Scientist: The target is a bacterial 4Fe-4S ferredoxin-type domain-containing protein: MKVTVNKDRCKECGLCIHHCPRKAISKCDVLNANGYYPVQVDDEACIACGMCYITCPDGVFHVSGNIEGEVK

The starting antibody Fv, numbered sequentially along its heavy (H:) and light (L:) chains, is: VH: QVQLVQSGAEVKKPGASVKVSCKASGYTFTGYLMHWVRQAPGQGLEWVGWILPAIGNTFYAQKFRGRVTMTRDTSISTAYMELSRLRSDDTAVYYCARESGRPGTSDFDYWGRGTLVTVSS VL: QAVLTQPPSVSGAPGQRVTISCTGSSSNVKPSSPFHWYQQLPGTAPKLLIYGNDERPSGVPDRFSGSKSGTSASLAITGLQAEDEADYYCQSNLSNKRSAVFGGGTQLTVL

Predicted structure:
Amino acid sequence: MKVTVNKDRCKECGLCIHHCPRKAISKCDVLNANGYYPVQVDDEACIACGMCYITCPDGVFHVSGNIEGEVK
Amino acid sequence: QVQLVQSGAEVKKPGASVKVSCKASGYTFTGYLMHWVRQAPGQGLEWVGWILPAIGNTFYAQKFRGRVTMTRDTSISTAYMELSRLRSDDTAVYYCARESGRPGTSDFDYWGRGTLVTVSS
Amino acid sequence: QAVLTQPPSVSGAPGQRVTISCTGSSSNVKPSSPFHWYQQLPGTAPKLLIYGNDERPSGVPDRFSGSKSGTSASLAITGLQAEDEADYYCQSNLSNKRSAVFGGGTQLTVL
Repeated sequence: MKVTVNKDRCKECGLCIHHCPRKAISKCDVLNANGYYPVQVDDEACIACGMCYITCPDGVFHVSGNIEGEVK
Repeated sequence: QVQLVQSGAEVKKPGASVKVSCKASGYTFTGYLMHWVRQAPGQGLEWVGWILPAIGNTFYAQKFRGRVTMTRDTSISTAYMELSRLRSDDTAVYYCARESGRPGTSDFDYWGRGTLVTVSS
Repeated sequence: QAVLTQPPSVSGAPGQRVTISCTGSSSNVKPSSPFHWYQQLPGTAPKLLIYGNDERPSGVPDRFSGSKSGTSASLAITGLQAEDEADYYCQSNLSNKRSAVFGGGTQLTVL
């Protein structure tokens, strides 16, 4: 499971931060190419639920490779 | 005050389906994962899965995949769990439980009172 | 093979200290995984007792405490009282982070 961020598409709208059920998303402190502070995802907190992908108006997120980690 | 109010007890025959409801109040229903946990008589807690009410995405324990469906109706702040092809060992109390939104934890801070589902021939 | 192993029962006299262990399978539980504890009084739903290894929610007395070492956790109850007689469950996540898992539960008897 994986969520990746296209930082240069981010315009700091804050919707993903507000709606993340695990609070896995925060702003970086380094500007992207367009002068915005883009978001980053805490991989330890993220469950790849897809909320950020659905809510983002700017196509910042990609969700891939979802099924893993059964009881051994 | 957060409340999770569950539907009443059910008696079913083997092979049937059951749908349990969990009505949430006192918080923003769409902002929190909702989990389902069951407990057979005299046994421990067993996790069934979760639903994210905002978008309807789910994740189920391997044991229940193919038999369980979790849904919700956001207009009435209600989560549902349906279990099909019931067997006698599905007899249990079924709880809904809200996952807290605390960063880094994933604890279950509020629980419904449970719904007893009895499966008998 | 249990993912989270708890003793089936523990007992103590009023006023004493008891501990309840929760041993995580290292193949299924990451060292970074937090542990939570629930109290279940007879005939009731579970209630959150400890979250994030060692934090108490509002209303839980400070005689309840939690700790973690690696992939194992411990619940301590000091000043044991008759009303503490209940079942206690630990809970964590599997390494996939999506799945919750409970220990088998521990029945606490107050003598």

Every structure and binding effect discussed here is a computed prediction, with no measurement behind it.

The first trial changes H:Leu33 to Tyr, L:Ser27 to Gly and L:Asn96 to Asp. What happens?

Colleague: Predicted binding is greatly reduced, and no reliable complex emerges. Only H:Leu33 has a steady contact beforehand, against target Ile47. A larger, more polar ring may fit poorly there, though three simultaneous mutations leave the cause open.

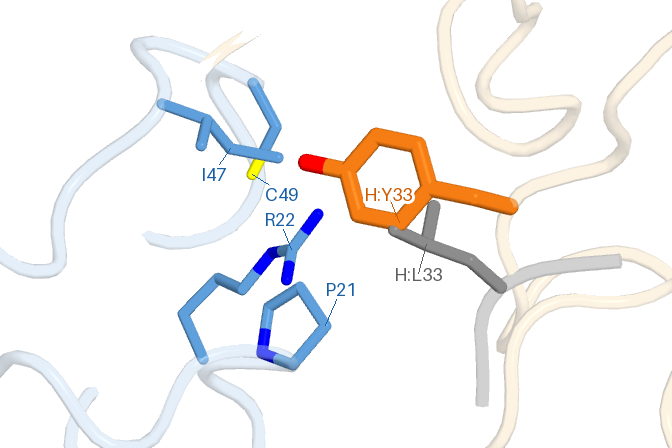
H:Leu33 to Tyr, with the old side chain gray, the new one orange, and target Pro21, Arg22, Ile47 and Cys49 blue. Dashes in these pictures mark polar contacts in a single prediction; the text follows the consensus of the predictions, so the two can differ.

Scientist: What about H:Ile55 to Trp alone?

Colleague: It is a far poorer predicted binder. In the starting design, still our baseline, this CDR-H2 isoleucine rests against target Gly50 and the helical residues Met51 and Ile54. The variant cannot be placed with confidence, which suggests that tryptophan is too bulky for this hydrophobic patch.

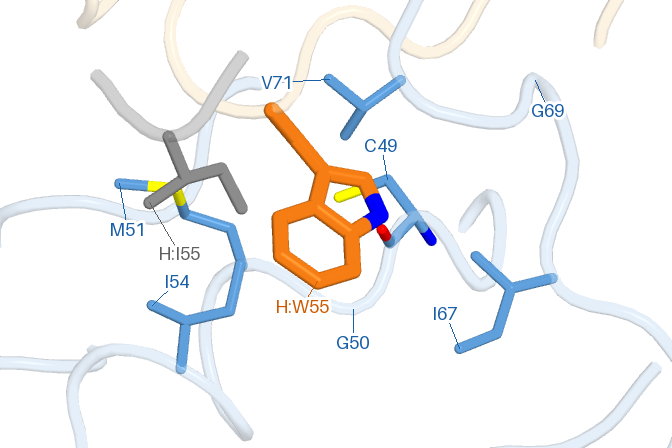
H:Ile55 to Trp, with target residues including Gly50, Met51 and Ile54.

Scientist: And L:Ser27 to Trp, L:Ser32 to Tyr and L:Asn96 to Thr?

Colleague: That design is much less likely to bind, by the model, and its position on the target is uncertain. L:Ser32 originally hydrogen-bonds to target Glu44, while the other two make no lasting contact. Two large aromatics may disturb CDR-L1, but neither is tested alone.

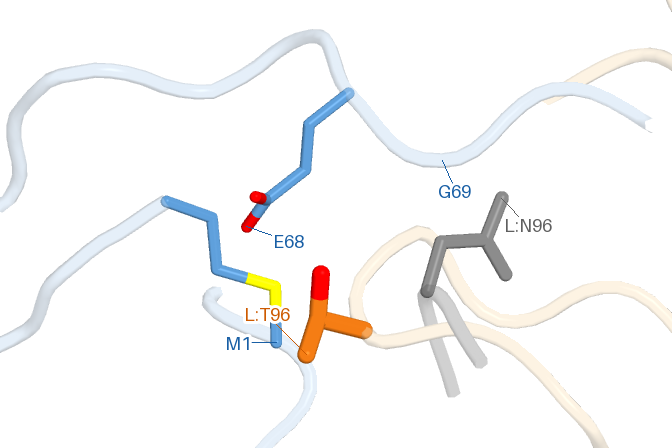
L:Asn96 to Thr, overlaid on the earlier design's pose, with target Met1, Glu68 and Gly69.

Scientist: What does reversing a charge do, with L:Arg98 to Asp?

Colleague: Predicted binding is essentially unchanged. This CDR-L3 arginine lies against target Met1 and Ile47 and hydrogen-bonds to the Ile47 backbone. Aspartate trades those contacts for a salt bridge to target Lys2, which also gains a hydrogen bond from the L:Asn96 backbone. The gains and losses seem to cancel, and the baseline stays.

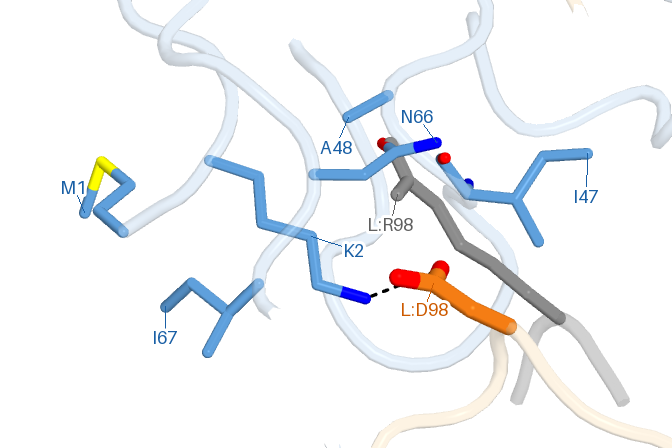
L:Arg98 to Asp, with target residues including Met1, Lys2 and Ile47.

Scientist: How does H:Phe59 to Trp fare?

Colleague: It is about level by the score, so it is not kept. Phenylalanine has no steady partner, whereas tryptophan reaches target Glu68. Meanwhile, L:Lys97 loses its hydrogen bond to the backbone of target Asp43, perhaps offsetting the new contact.

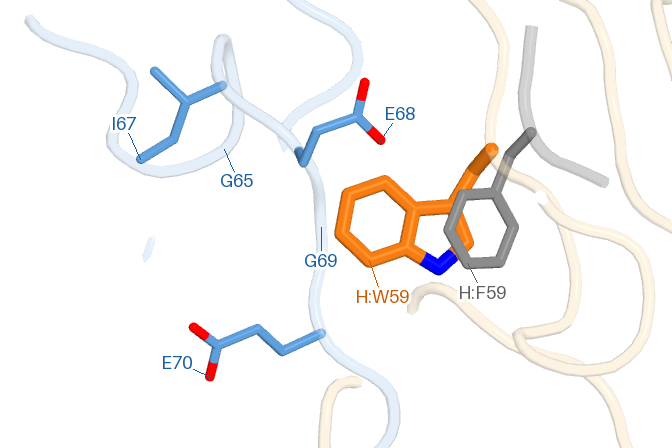
H:Phe59 to Trp, with target residues including Ile67, Glu68 and Gly69.

Scientist: Next come L:Ser32 to Gly, L:Phe35 to Val and L:Asn96 to Asp. What is their effect?

Colleague: The variant is about as likely to bind, by the model, and the baseline stands. The serine's hydrogen bond to target Glu44 disappears, as does the contact of H:Ile55 with target Gly50. The other two positions have no stable contact before or after. The Glu44 bond therefore looks dispensable in this combination.

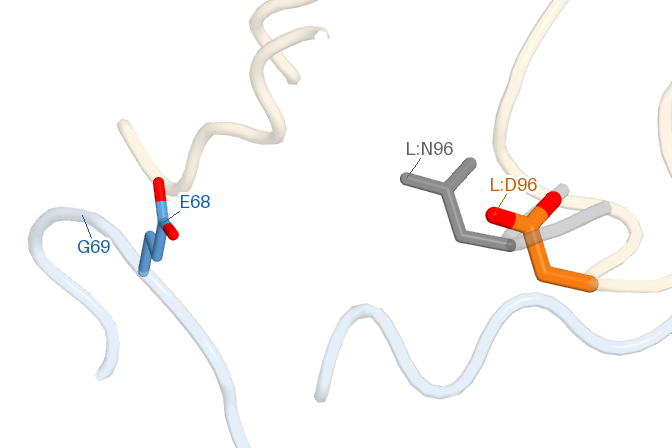
L:Asn96 to Asp, with target Glu68 and Gly69.

Scientist: What about H:Ser106 to Ile, L:Leu94 to Ile and L:Arg98 to His?

Colleague: This one is predicted to bind more weakly, with no dependable pose. In the baseline, H:Ser106 only grazes target Arg22, L:Leu94 has no steady contact, and L:Arg98 engages target Met1 and Ile47. Since aspartate is tolerated in place of L:Arg98, losing the arginine alone seems an insufficient explanation.

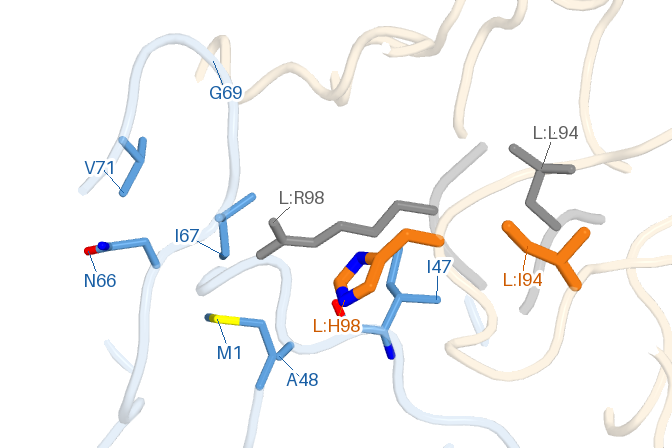
L:Arg98 to His and L:Leu94 to Ile, with target residues including Met1, Ile47 and Ala48.

Scientist: And H:Leu33 to Trp, H:Ala54 to Phe and H:Glu99 to Gln?

Colleague: The result is far inferior by the score, and no convincing complex forms. Large rings replace the side chains touching target Ile47 and Met51, while neutral glutamine cannot keep the glutamate's salt bridge to target Arg22. Crowding, the lost charge or both could be responsible.

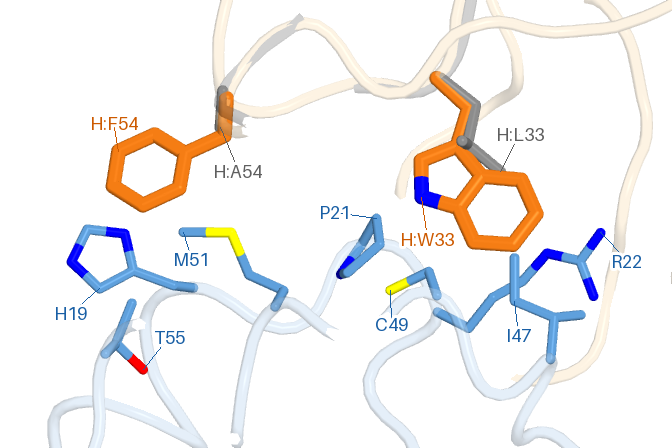
H:Leu33 to Trp and H:Ala54 to Phe, overlaid on the earlier design's pose, with target residues including Arg22, Ile47 and Met51.

Scientist: What comes of H:Thr105 to Gly, L:Phe35 to Ile and L:Asn96 to Asp?

Colleague: Predicted binding is greatly improved, and all three mutations enter the baseline. None of the old residues holds a steady contact. Now the H:Gly105 backbone hydrogen-bonds to target Arg22, and neighboring H:Gly104 bonds to that arginine backbone to backbone. L:Ile35 still has no stable partner, and L:Asp96 merely brushes target Lys2. Glycine's flexibility may let CDR-H3 settle against the target loop, but this trial cannot assign the credit.

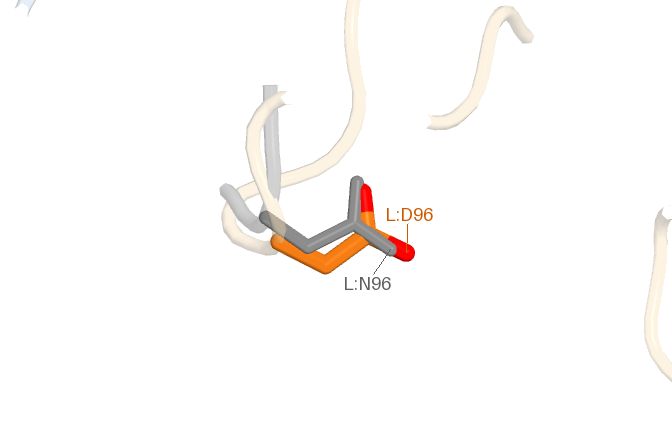
L:Asn96 to Asp, with the earlier binder overlaid on the variant's pose and no target residue near enough to draw.

Scientist: From that baseline, what does H:Asn57 to Trp do?

Colleague: It gives a poorer predicted binder. Asparagine hydrogen-bonds to the backbone of target Cys49 and touches target Ile67 and Lys72. Tryptophan instead spreads over target Ile47, Ala48, Cys49 and Glu70 without that bond, and H:Trp50 loses its own contact with Cys49. The new packing apparently cannot replace a well-placed polar group.

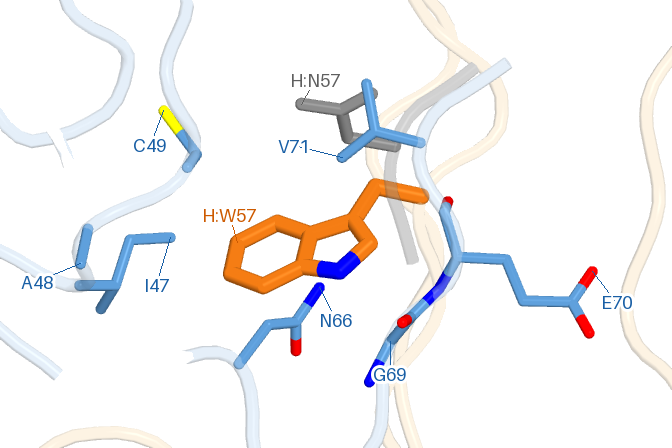
H:Asn57 to Trp, with target residues including Ile47, Ala48, Cys49 and Glu70.

Scientist: How about H:Trp50 to Ile, H:Glu99 to Gln and H:Ser100 to Val?

Colleague: Binding becomes far less likely, by the model, leaving no trustworthy pose. H:Trp50 covers target Ile47 and Cys49 in the baseline, H:Glu99 pairs with target Arg22, and H:Ser100 hardly reaches target Pro21. Removing a broad ring and a salt bridge together plausibly loosens the hold on both target loops.

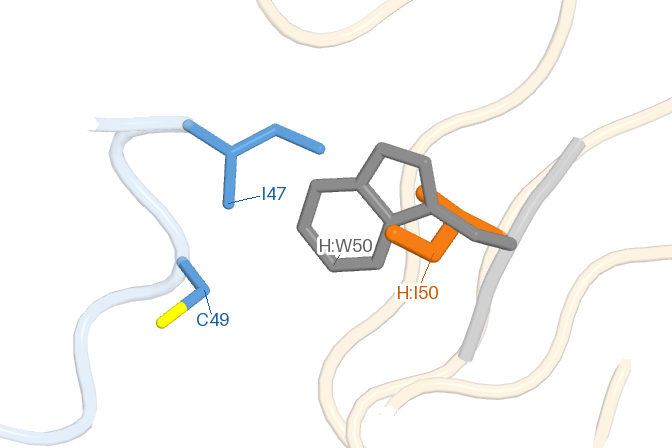
H:Trp50 to Ile, with target Ile47 and Cys49.

Scientist: And H:Ala54 to Leu, H:Ile55 to Thr and H:Ser106 to Asp?

Colleague: Predicted binding is sharply reduced, and the docking is uncertain. H:Ala54 and H:Ile55 normally meet target Met51, with the isoleucine also on target Ile54. Enlarging one and making the other polar may spoil that fit. H:Ser106 skims target Arg22, but whether aspartate could pair there is unresolved.

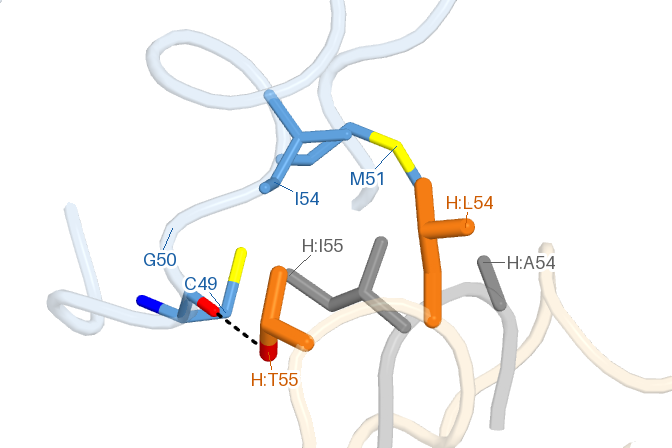
H:Ile55 to Thr and H:Ala54 to Leu, with target Cys49, Gly50, Met51 and Ile54.

Scientist: What follows from H:Asn57 to Ser, H:Ser100 to Phe and H:Pro103 to Arg?

Colleague: The variant is inferior by the score. The shorter serine loses the bond to the target Cys49 backbone, and arginine gives up the proline's contact with target Lys23. H:Phe100 gains packing and a backbone hydrogen bond to Lys23, and new bonds reach target Arg22. However, H:Gly101 lets go of target Lys23, H:Leu33 of target Ile47 and H:Trp50 of target Cys49, losses that seem to outweigh the gains.

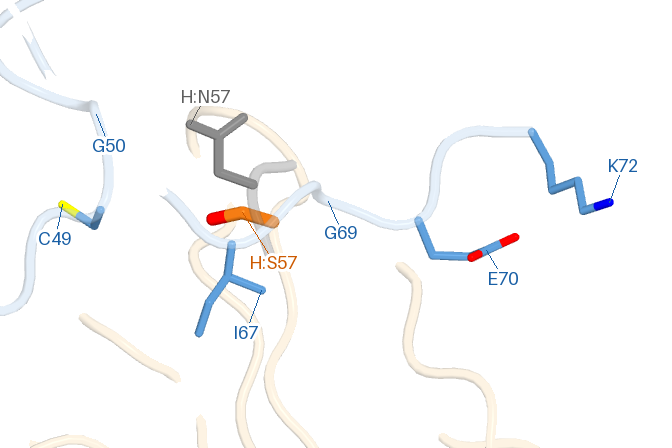
H:Asn57 to Ser, with target residues including Cys49, Ile67 and Gly69.

Scientist: What about H:Ser100 to Met, H:Pro103 to Glu and H:Gly104 to Ile, all in CDR-H3?

Colleague: That design is predicted to bind much more weakly. Methionine finds no steady partner, and glutamate scarcely reaches target Lys23 despite their opposite charges. Isoleucine loses the glycine's backbone bond to target Arg22. H:Gly101, H:Leu33 and H:Trp50 lose the same contacts as in the previous trial, although other residues bond to Arg22. Replacing proline and glycine may reshape the loop.

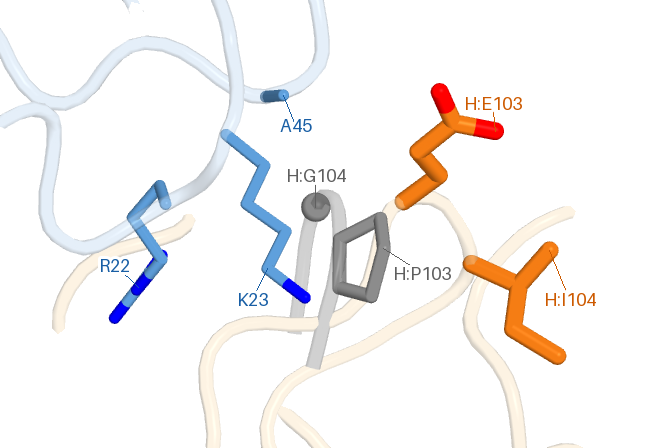
H:Pro103 to Glu and H:Gly104 to Ile, with target Arg22, Lys23 and Ala45.

Scientist: How does L:Arg98 to Gln fare?

Colleague: It is predicted to bind more tightly and becomes the baseline. In the preceding baseline, arginine sits near the like charge of target Lys2 and bonds to the backbones of target Ala48 and Ser64. Glutamine rests against Lys2 and bonds to the backbones of target Ile47 and Ala48, probably relieving repulsion while still donating hydrogen bonds. Elsewhere, H:Arg65 gains a salt bridge to target Glu68, and L:Lys97 loses its bond to the target Asp43 backbone.

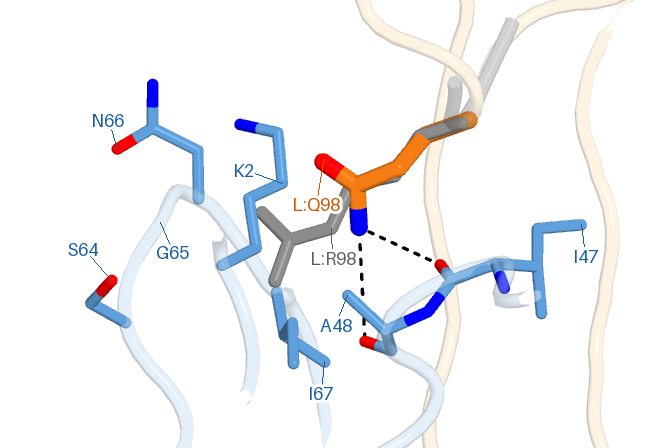
L:Arg98 to Gln, with target residues including Lys2, Ile47 and Ala48.

Scientist: And H:Asn57 to Leu, H:Ser106 to Gly and L:Ser32 to Gly?

Colleague: Together they make a much poorer predicted binder. Leucine touches target Cys49, Ile67 and Glu68 and gains a backbone bond to target Glu70, but loses the asparagine's bond to Cys49. H:Leu33, H:Trp50 and H:Ile55 all shed some packing. H:Gly106 still only grazes target Arg22, and L:Gly32 drops the bond to target Glu44, a loss tolerated earlier. That makes leucine the likeliest cause, though it is not isolated.

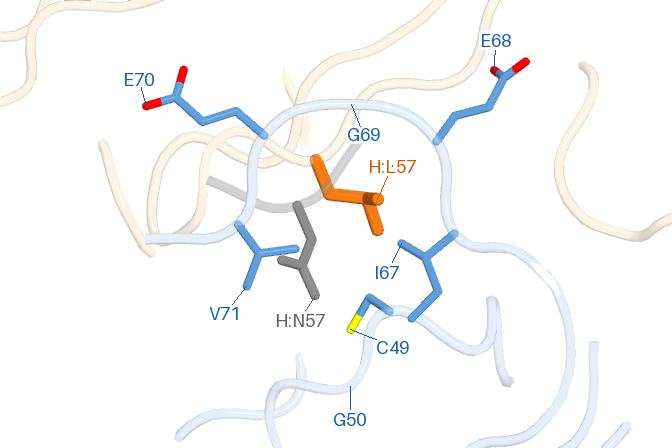
H:Asn57 to Leu, with target residues including Cys49, Ile67, Glu68 and Glu70.

Scientist: What does H:Leu33 to Ile do?

Colleague: Predicted binding is practically unchanged, and leucine stays. Both side chains sit against target Pro21 and Ile47, so this spot appears to accept either branching pattern at the same size.

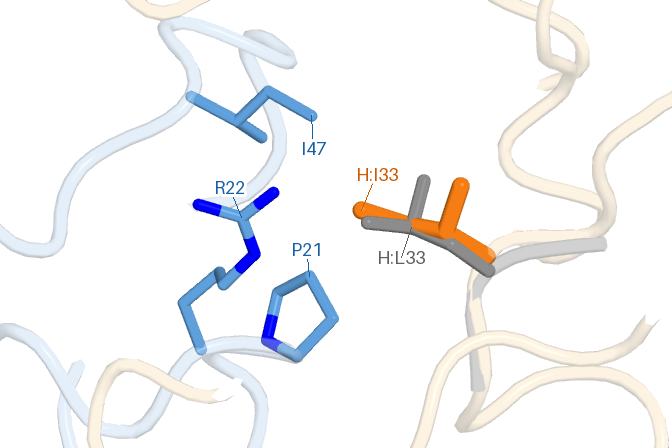
H:Leu33 to Ile, with target Pro21, Arg22 and Ile47.

Scientist: Which design is best overall?

Colleague: The one carrying H:Thr105 to Gly, L:Phe35 to Ile, L:Asn96 to Asp and L:Arg98 to Gln. It is a far better predicted binder than the start, with a confidently modelled interface: VH: QVQLVQSGAEVKKPGASVKVSCKASGYTFTGYLMHWVRQAPGQGLEWVGWILPAIGNTFYAQKFRGRVTMTRDTSISTAYMELSRLRSDDTAVYYCARESGRPGGSDFDYWGRGTLVTVSS VL: QAVLTQPPSVSGAPGQRVTISCTGSSSNVKPSSPIHWYQQLPGTAPKLLIYGNDERPSGVPDRFSGSKSGTSASLAITGLQAEDEADYYCQSNLSDKQSAVFGGGTQLTVL

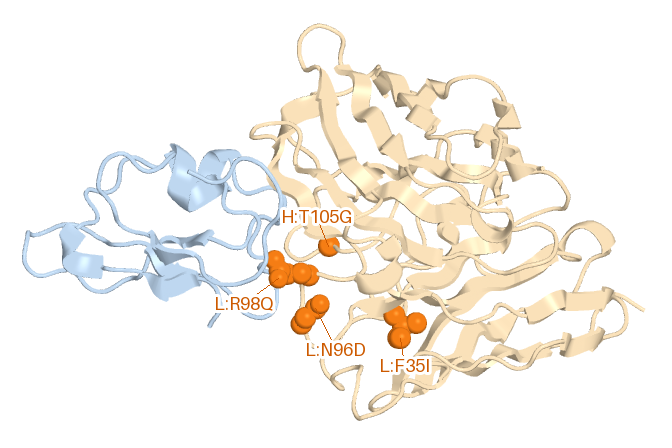
The whole final complex, with the target pale blue, the binder pale orange and side chains that differ from the start as orange spheres.

Scientist: So what does this target want from a binder?

Colleague: The predictions favor a closely fitted hydrophobic center: a medium aliphatic residue like H:Leu33 and the ring of H:Trp50 on target Ile47, with H:Leu52, small H:Ala54 and H:Ile55 around target Met51. Beside it, they favor the amide of H:Asn57 bonding to the target Cys49 backbone.

Target Arg22 and Lys23 appear to suit acidic H:Glu99, compact H:Pro103 and the accessible backbones of H:Gly101, H:Gly104 and H:Gly105. Near target Lys2, a neutral hydrogen-bond donor, L:Gln98, is preferred to arginine. Around the edge, basic L:Lys97 pairs with target Asp43 and Glu44, while H:Arg65 and H:Arg72 meet target Glu68 and Glu70.

The predictions argue against tryptophan in place of H:Ile55 or H:Asn57. Less certainly, because those mutations come in groups, they disfavor adding other large rings to the center, neutralizing H:Glu99, or replacing H:Pro103 and H:Gly104.